User: The target is a deazaflavin-dependent oxidoreductase (nitroreductase family) from Actinomycetes.

Target sequence: MTDPRTMNTQMAARILGSPADPVPEAGYALRVVRTRGRRSGEPRDTPIGVTRLHDRHYLVSPDTGRDWVRNLAAAPECTVLAGGESRPCTAVPAAGEEAASVVSTYLNAVTVPWALRAFPVAPDAPVEEIAAHLGSIAVFRLEDRS

Starting binder: HFSEEEAEEELEALEELYAETEAARRDYLRGKRRGDRAARRRFIAALRRLIAILIEIGEKSENPDLLSALEIMVFFLRRELARAQ

A model of the two together, with the target as the first chain:
């Protein structure tokens, strides 16, 4: 039996080896996001859902304490990767109604129960309710650097 | 919760279902140009069963590496399911 860390590595490799289908509007697609480790300076590759809303791309975390979130807070330059695609980006924190709308979009797009359970709000929560929880939720808008 | 015995049984069931899904995928792809609806239905059914098992495993786990791997697996299977429908 393959252990979970090895499975995770294999699945990240699958993202990198698969064609990068367009991220659907009001939906999401999986990518590998390469950040710079905040302590080591080494590249860190993480499978993350990229959410698209109003033709902008976003990263969402239910928890500001996740390593990739903390890495981006310290150094916002990242690279968004999928099969044959390499997009240098800057991850800009989003706030207010923009961030809350992205969280709502993400919650309605995810398809596994544990991703929903990680958030303090329901998928059908109004934007105003979601906005009240943004202190613990991280949202980044991805801006192309090239 | 998983005992070691339950984990071994779940893994064995998962391996069997994965092999069944691969066989159904091959039959579906072979029959696609001819419009083989029975092969398509069997593939869709296999995909749904595999997705359901992966979700059940994830519901029982708190291991973040396994949960991440399962989310990725379910994501790709659901896209494949959508394309087959």
């Amino acid at each position: 039996m393959t252990d979970p860390r090895t499975m995770n590595t294999q699945m990240a490799a699958r993202i990198l080896g698969s064609p990068a289908d367009p991220v659907p509007e009001a939906g999401y697609a999986l990518r590998v996001v390469r950040t710079r480790g905040r302590r080591s300076g080494e590249p860190r590759d993480t499978p993350i859902g990229v959410t698209r809303l109003h033709d902008r791309h976003y990263l969402v975390s239910p928890d500001t304490g996740r390593d990739w979130v903390r890495n981006l807070a310290a150094a916002p330059e990242c690279t968004v990767l999928a099969g044959g695609e390499s997009r240098p980006c800057t991850a800009v924190p989003a706030a207010g109604e923009e961030a809350a709308s992205v969280v709502s979009t993400y919650l309605n797009a995810v398809t596994v129960p544990w991703a929903l359970r990680a958030f303090p709000v329901a998928p059908d929560a109004p934007v105003e309710e979601i906005a009240a929880h943004l202190g613990s939720i991280a949202v980044f808008r991805l801006e192309d650097r090239s | 919760h998983f005992s070691e015995e339950e984990a071994e049984e779940e893994l064995e069931a998962l391996e069997e279902l994965y092999a069944e899904t691969e066989a159904a995928r091959r039959d579906y792809l072979r029959g696609k140009r001819r419009g083989d609806r029975a092969a398509r239905r069997r593939f869709i059914a296999a995909l749904r069963r595999l997705i359901a098992i992966l979700i059940e495993i994830g519901e029982k786990s708190e291991n973040p590496d396994l949960l991440s791997a399962l989310e990725i697996m379910v994501f790709f299977l659901r896209r494949e399911l959508a394309r087959a429908q």

All structures and changes in binding here are predicted, not measured.

What does changing the binder's leucine 11 to valine do to the predicted strength of the complex? The leucine touches the target's Met1.

Expert: Nothing notable. Valine also reaches Met1, so the shorter side chain seems sufficient. The starting design remains the incumbent.

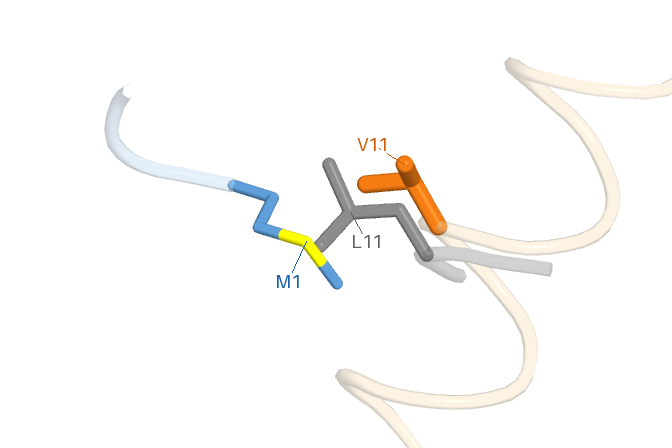
Leucine 11 to valine near Met1, with the old side chain gray, the new one orange and target residues blue. In every panel, a dashed line is a polar contact in that particular model; only those that persist from model to model count as bonds in the text.

User: The binder's Arg83 forms a salt bridge with the target's Asp21. Is the arginine 83 to asparagine candidate predicted to bind better?

Expert: No, comparably. Asparagine makes no lasting target contact, which suggests this bridge contributes little. Arg83 stays.

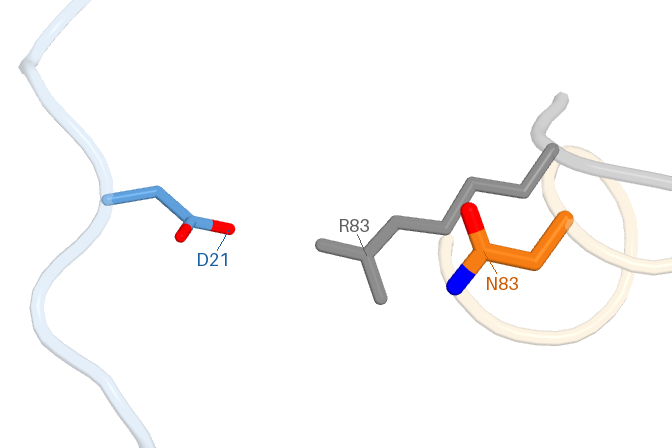
Arginine 83 to asparagine, with target Asp21.

User: Would glutamate 71 to phenylalanine tighten or loosen the modelled grip? The glutamate lies against the target's Val112.

Expert: Tighten it. The ring meets the target's Tyr28, Leu30, Val112 and Ala115, and the binder's Phe75 also gains Tyr28. This greasy patch probably suits a ring better than a charge that is costly to strip of water. This candidate becomes the incumbent.

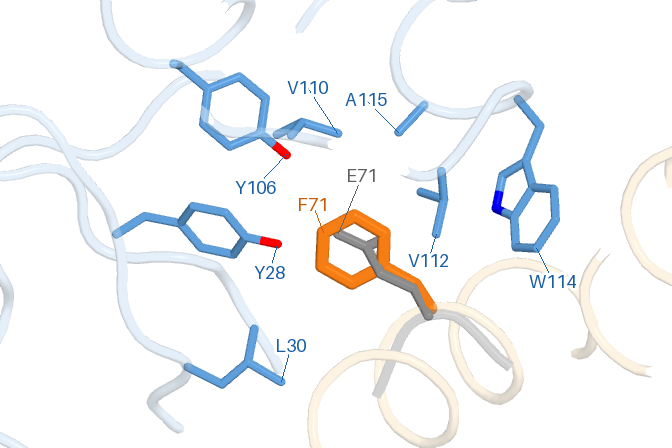
Glutamate 71 to phenylalanine, with target Tyr28, Leu30, Val112 and Ala115.

User: The binder's Leu67 touches the target's Trp114 and shares a backbone hydrogen bond with it. What does leucine 67 to tyrosine do to predicted strength?

Expert: Little. Tyrosine keeps both interactions, while the binder's Asp65 loses its salt bridge to the target's Arg5. The ring apparently adds no net benefit, so leucine stays.

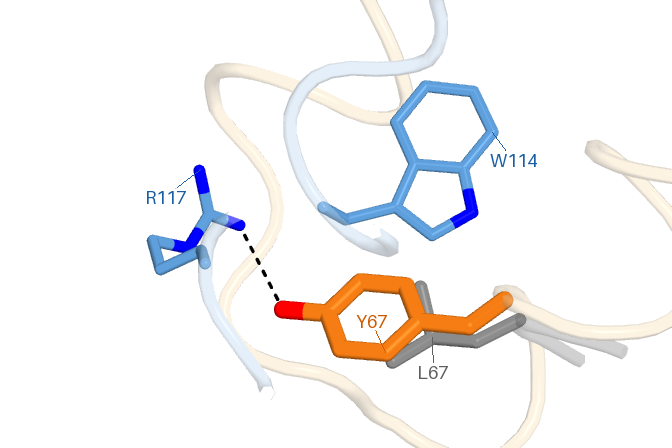
Leucine 67 to tyrosine, with target Trp114 and Arg117.

User: Is glycine 58 to lysine predicted to give a better binder? The glycine, in the second helix, only grazes the target's Trp114.

Expert: No, a far worse one, and the change is dropped. No reliable bound arrangement emerges. Plausibly a long, charged side chain cannot fit where glycine leaves room beside Trp114.

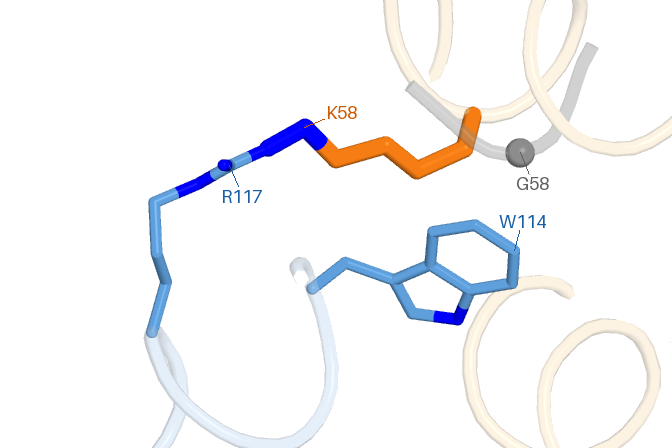
Glycine 58 to lysine, with target Trp114 and Arg117.

User: The binder's Phe71 nestles among the target's Tyr28, Leu30, Val112 and Ala115. Would phenylalanine 71 to tyrosine tighten or loosen the predicted grip?

Expert: Loosen it. Tyrosine hydrogen-bonds to Tyr28 but loses Ala115, and the binder's Ile55 loses the target's Trp114. The hydroxyl seems an awkward addition to this nonpolar patch. Phenylalanine stays.

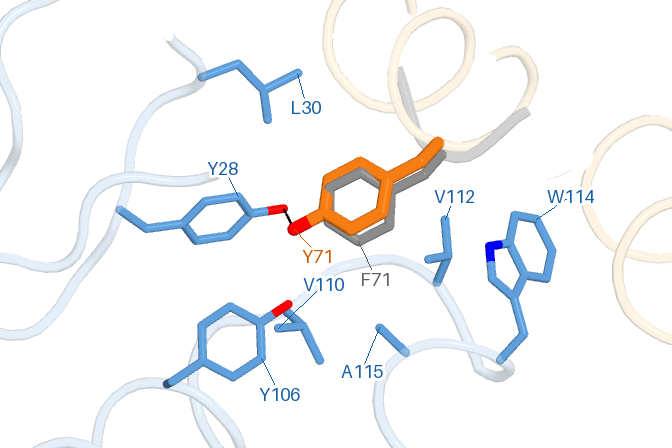
Phenylalanine 71 to tyrosine, with target Tyr28, Leu30, Val112 and Ala115.

User: What does isoleucine 55 to methionine do to computed strength? The isoleucine contacts the target's Val112, Pro113 and Trp114.

Expert: Nothing notable. Methionine keeps Pro113 and Trp114 but loses Val112. New backbone hydrogen bonds to the target's Arg117 may offset packing lost here and elsewhere. The incumbent stands.

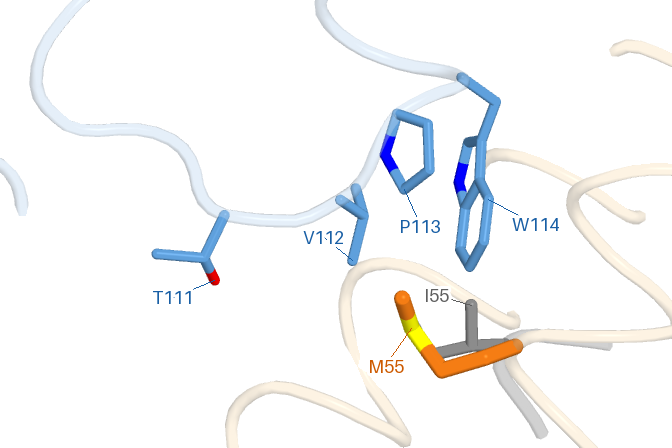
Isoleucine 55 to methionine, with target Val112, Pro113 and Trp114.

User: Is phenylalanine 71 to glutamine predicted to bind better? It replaces the ring against the target's Tyr28, Leu30, Val112 and Ala115.

Expert: No, worse. Glutamine hydrogen-bonds to the target's Tyr106 and touches Val112 and Trp114, but gives up Tyr28, Leu30 and Ala115. As with tyrosine, a hydrogen bond seems poor compensation for disturbed hydrophobic packing. Phenylalanine is retained.

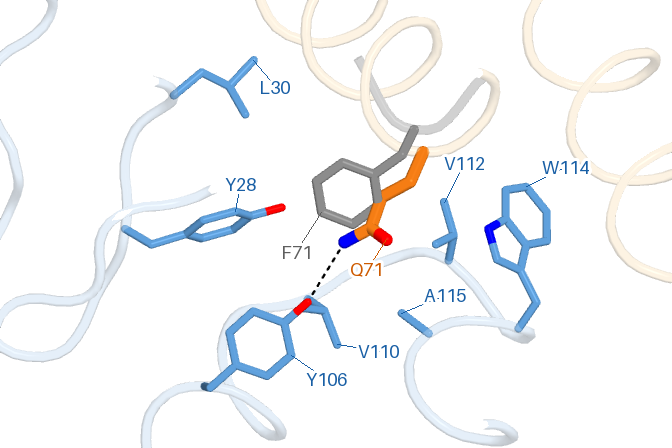
Phenylalanine 71 to glutamine, with target Tyr28, Leu30, Tyr106, Val112 and Trp114.

User: The binder's Leu70 rests against the target's Trp114. Would leucine 70 to tyrosine tighten or loosen the modelled grip?

Expert: Neither, likely. Tyrosine keeps Trp114 and adds the target's Met7, but the binder's Leu66 loses Met7. That looks like an even trade, and leucine stays.

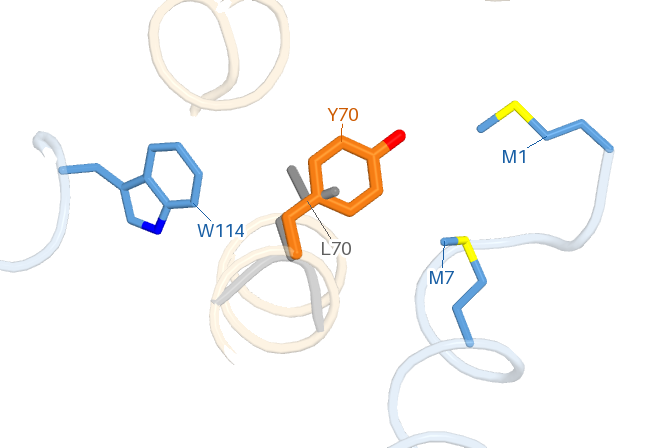
Leucine 70 to tyrosine, with target Met7 and Trp114.

User: What does glutamate 80 to glutamine do to predicted strength? The glutamate has no persistent contact with the target.

Expert: Strengthens it, making this the incumbent. Glutamine only brushes the target's Arg14. Elsewhere, the binder's Ser61 gains a backbone hydrogen bond with the target's Arg117, but the binder's Asp65 loses its salt bridge and its Arg25 comes near the like-charged Arg14. These mixed shifts do not explain the gain.

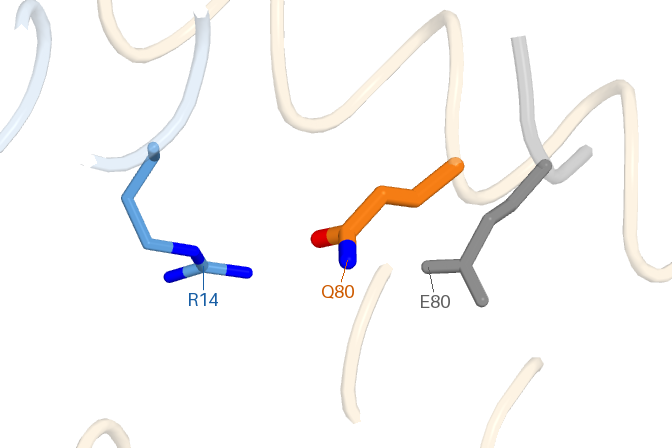
Glutamate 80 to glutamine, with target Arg14.

User: The binder's Phe75 covers the target's Tyr28, Ala29 and Leu30. Is phenylalanine 75 to glutamate predicted to bind better?

Expert: Yes, and it becomes the incumbent. Glutamate loses Ala29 but still lies against Tyr28 and Leu30, adding a hydrogen bond to Tyr28. The binder's Arg25 also no longer sits near the target's Arg14. Position 75 may be at the patch's rim, where a carboxylate can bond while staying partly in water.

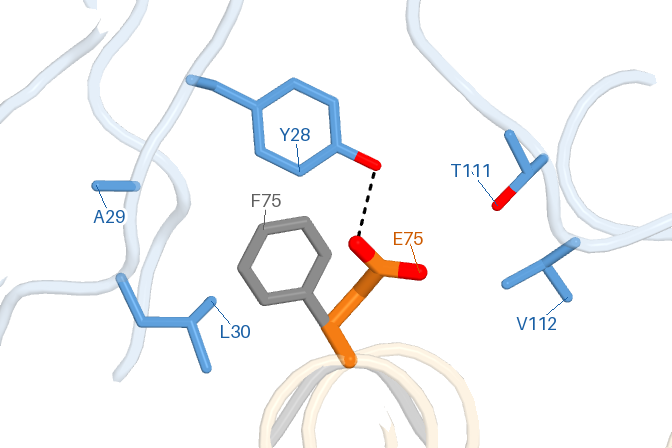
Phenylalanine 75 to glutamate, with target Tyr28, Ala29 and Leu30.

User: Would leucine 67 to asparagine tighten or loosen the predicted grip? In the incumbent, this leucine leans on the target's Trp114.

Expert: Probably neither. Asparagine also touches Trp114 and makes a backbone hydrogen bond with it, so a hydrophobic side chain seems optional here. Leucine stays.

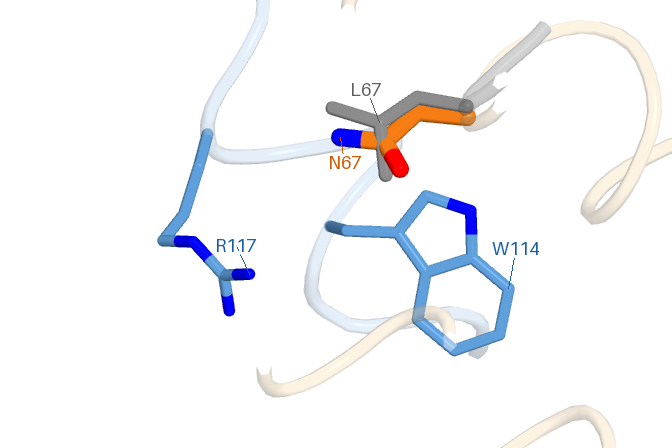
Leucine 67 to asparagine, with target Trp114 and Arg117.

User: The binder's Ile72 sits among the target's Met11, Leu30, Pro47 and Ile48. What does isoleucine 72 to glutamine do to modelled strength?

Expert: Weakens it greatly. Glutamine retains only Pro47, and a salt bridge gained between the binder's Glu59 and the target's Arg117 does not compensate. The polar amide probably cannot fill this hydrophobic pocket as the branched side chain does. Isoleucine stays.

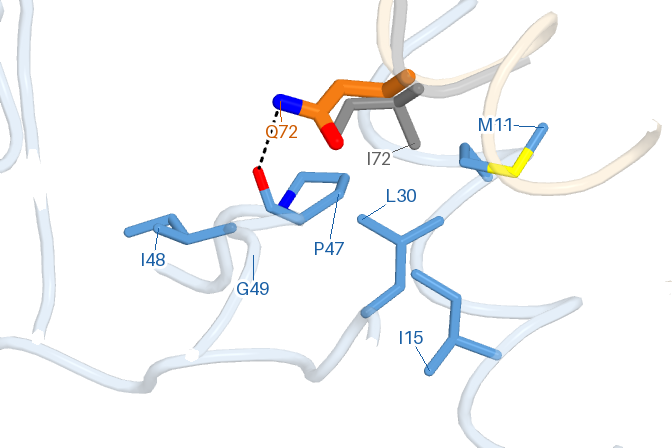
Isoleucine 72 to glutamine, with target Met11, Leu30, Pro47 and Ile48.

User: Is leucine 14 to phenylalanine predicted to give a better binder? The leucine, in the first helix, skims the target's Met1.

Expert: No, a comparable one. The ring makes fuller contact with Met1, but the binder's Tyr18 loses its packing against the target's Arg14. Covering a probably mobile chain end may be worth little. The incumbent stands.

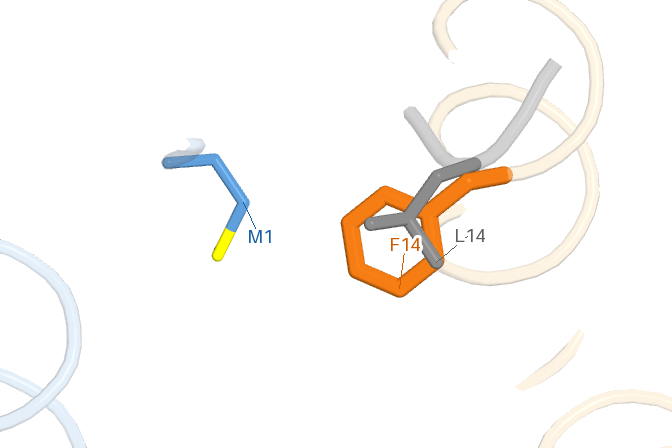
Leucine 14 to phenylalanine, with target Met1.

User: The binder's Ala69 tucks against the target's Pro4 and Met7. Would alanine 69 to histidine tighten or loosen the computed grip?

Expert: Loosen it. Histidine keeps Met7 but loses Pro4, and the binder's Leu70 loses Met7. The ring is probably too bulky to let the two helices sit closely. Alanine stays.

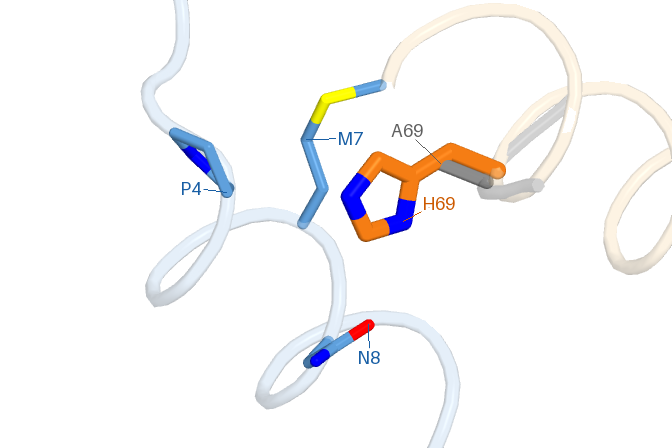
Alanine 69 to histidine, with target Pro4, Met7 and Asn8.

User: What does leucine 54 to isoleucine do to predicted strength? The leucine has only glancing contact with the target's Trp114.

Expert: Strengthens it, giving a new incumbent. Isoleucine's contact is just as faint, so any effect is probably indirect. The binder's Glu59 gains a salt bridge with the target's Arg117, and its Arg83 a hydrogen bond to the backbone of the target's Pro19, though its Tyr18 loses some contacts. A subtle shift in helix packing could be responsible.

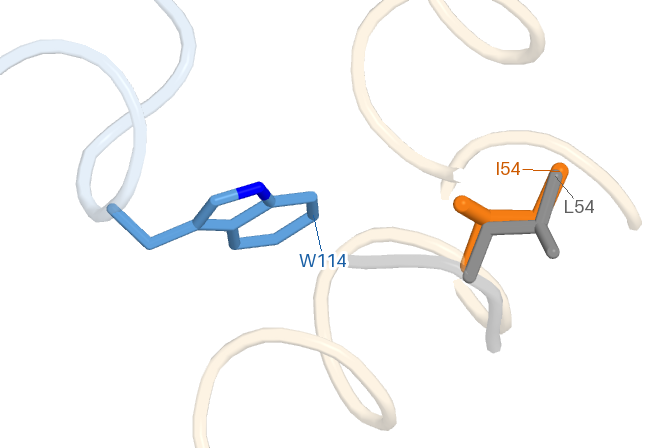
Leucine 54 to isoleucine, with target Trp114.

User: Is leucine 67 to glycine predicted to bind better? The leucine has both side-chain contact and a backbone hydrogen bond with the target's Trp114.

Expert: No, about the same. Glycine loses the packing but keeps the bond, and the binder's Val74 picks up Trp114. With tyrosine and asparagine also comparable, the backbone seems to matter more here than the side chain. Leucine remains.

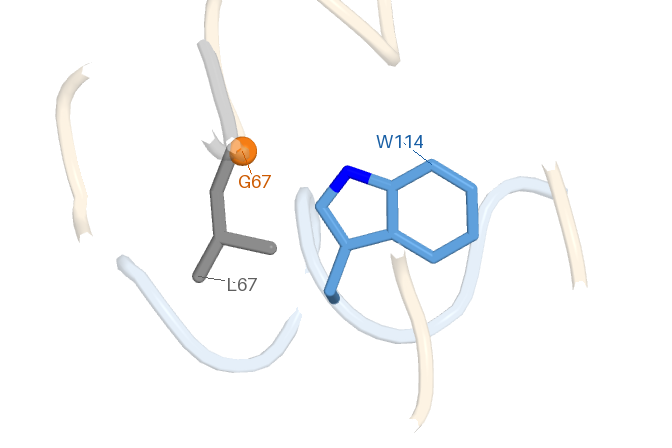
Leucine 67 to glycine, with target Trp114.

User: The binder's Tyr18 lies along the target's Arg14. Would tyrosine 18 to aspartate tighten or loosen the predicted grip?

Expert: Neither, likely. Aspartate forms a salt bridge with Arg14, but the binder's Glu59 loses its bridge to the target's Arg117. The gains and losses may cancel, and tyrosine stays.

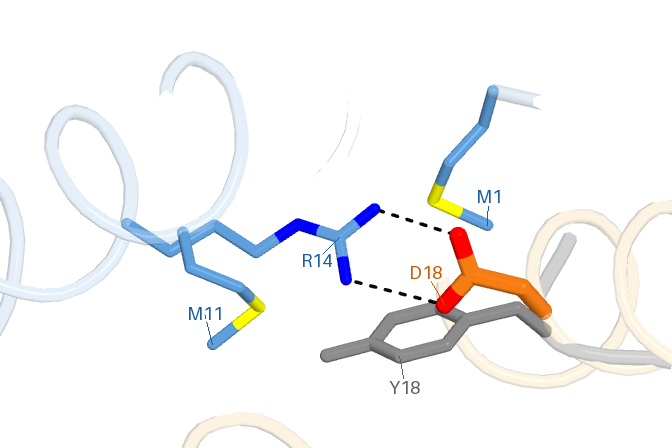
Tyrosine 18 to aspartate, with target Met1, Met11 and Arg14.

User: Which design is best overall, and what does this target want from a binder?

Expert: The best combines leucine 54 to isoleucine, glutamate 71 to phenylalanine, phenylalanine 75 to glutamate and glutamate 80 to glutamine. It is predicted to bind far better than the starting design, with a confidently modelled interface.

Final binder: HFSEEEAEEELEALEELYAETEAARRDYLRGKRRGDRAARRRFIAALRRLIAIIIEIGEKSENPDLLSALFIMVEFLRRQLARAQ

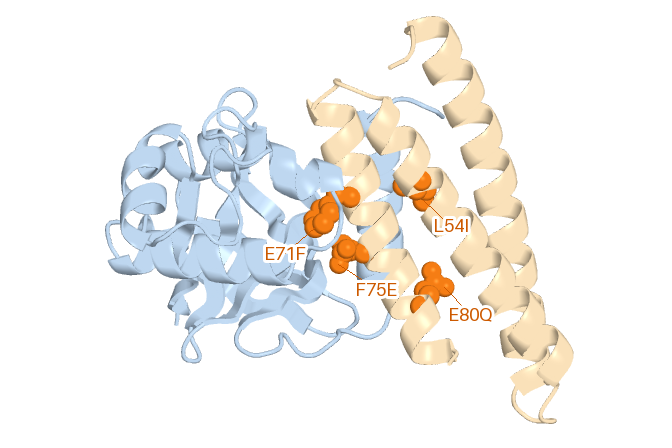
The final complex, with the target pale blue, the binder pale orange and side chains that differ from the start as orange spheres.

The predictions favor a hydrophobic center on the binder's third helix: Phe71 against the target's Tyr28, Val110, Val112 and Ala115, and Ile72 against its Met11, Leu30 and Pro47. The binder's Phe76, never varied, extends this surface toward the target's Ile15. Alongside, they favor glutamate at binder position 75, hydrogen-bonded to the target's Tyr28, and, for less clear reasons, isoleucine at 54 and glutamine at 80.

Binder position 67 tolerates varied side chains while its backbone bonds to the target's Trp114. Outlying salt bridges and extra contact with the target's Met1 seem to matter less. The predictions argue against polar groups at binder positions 71 and 72, and against bulk in place of the binder's Gly58 and Ala69.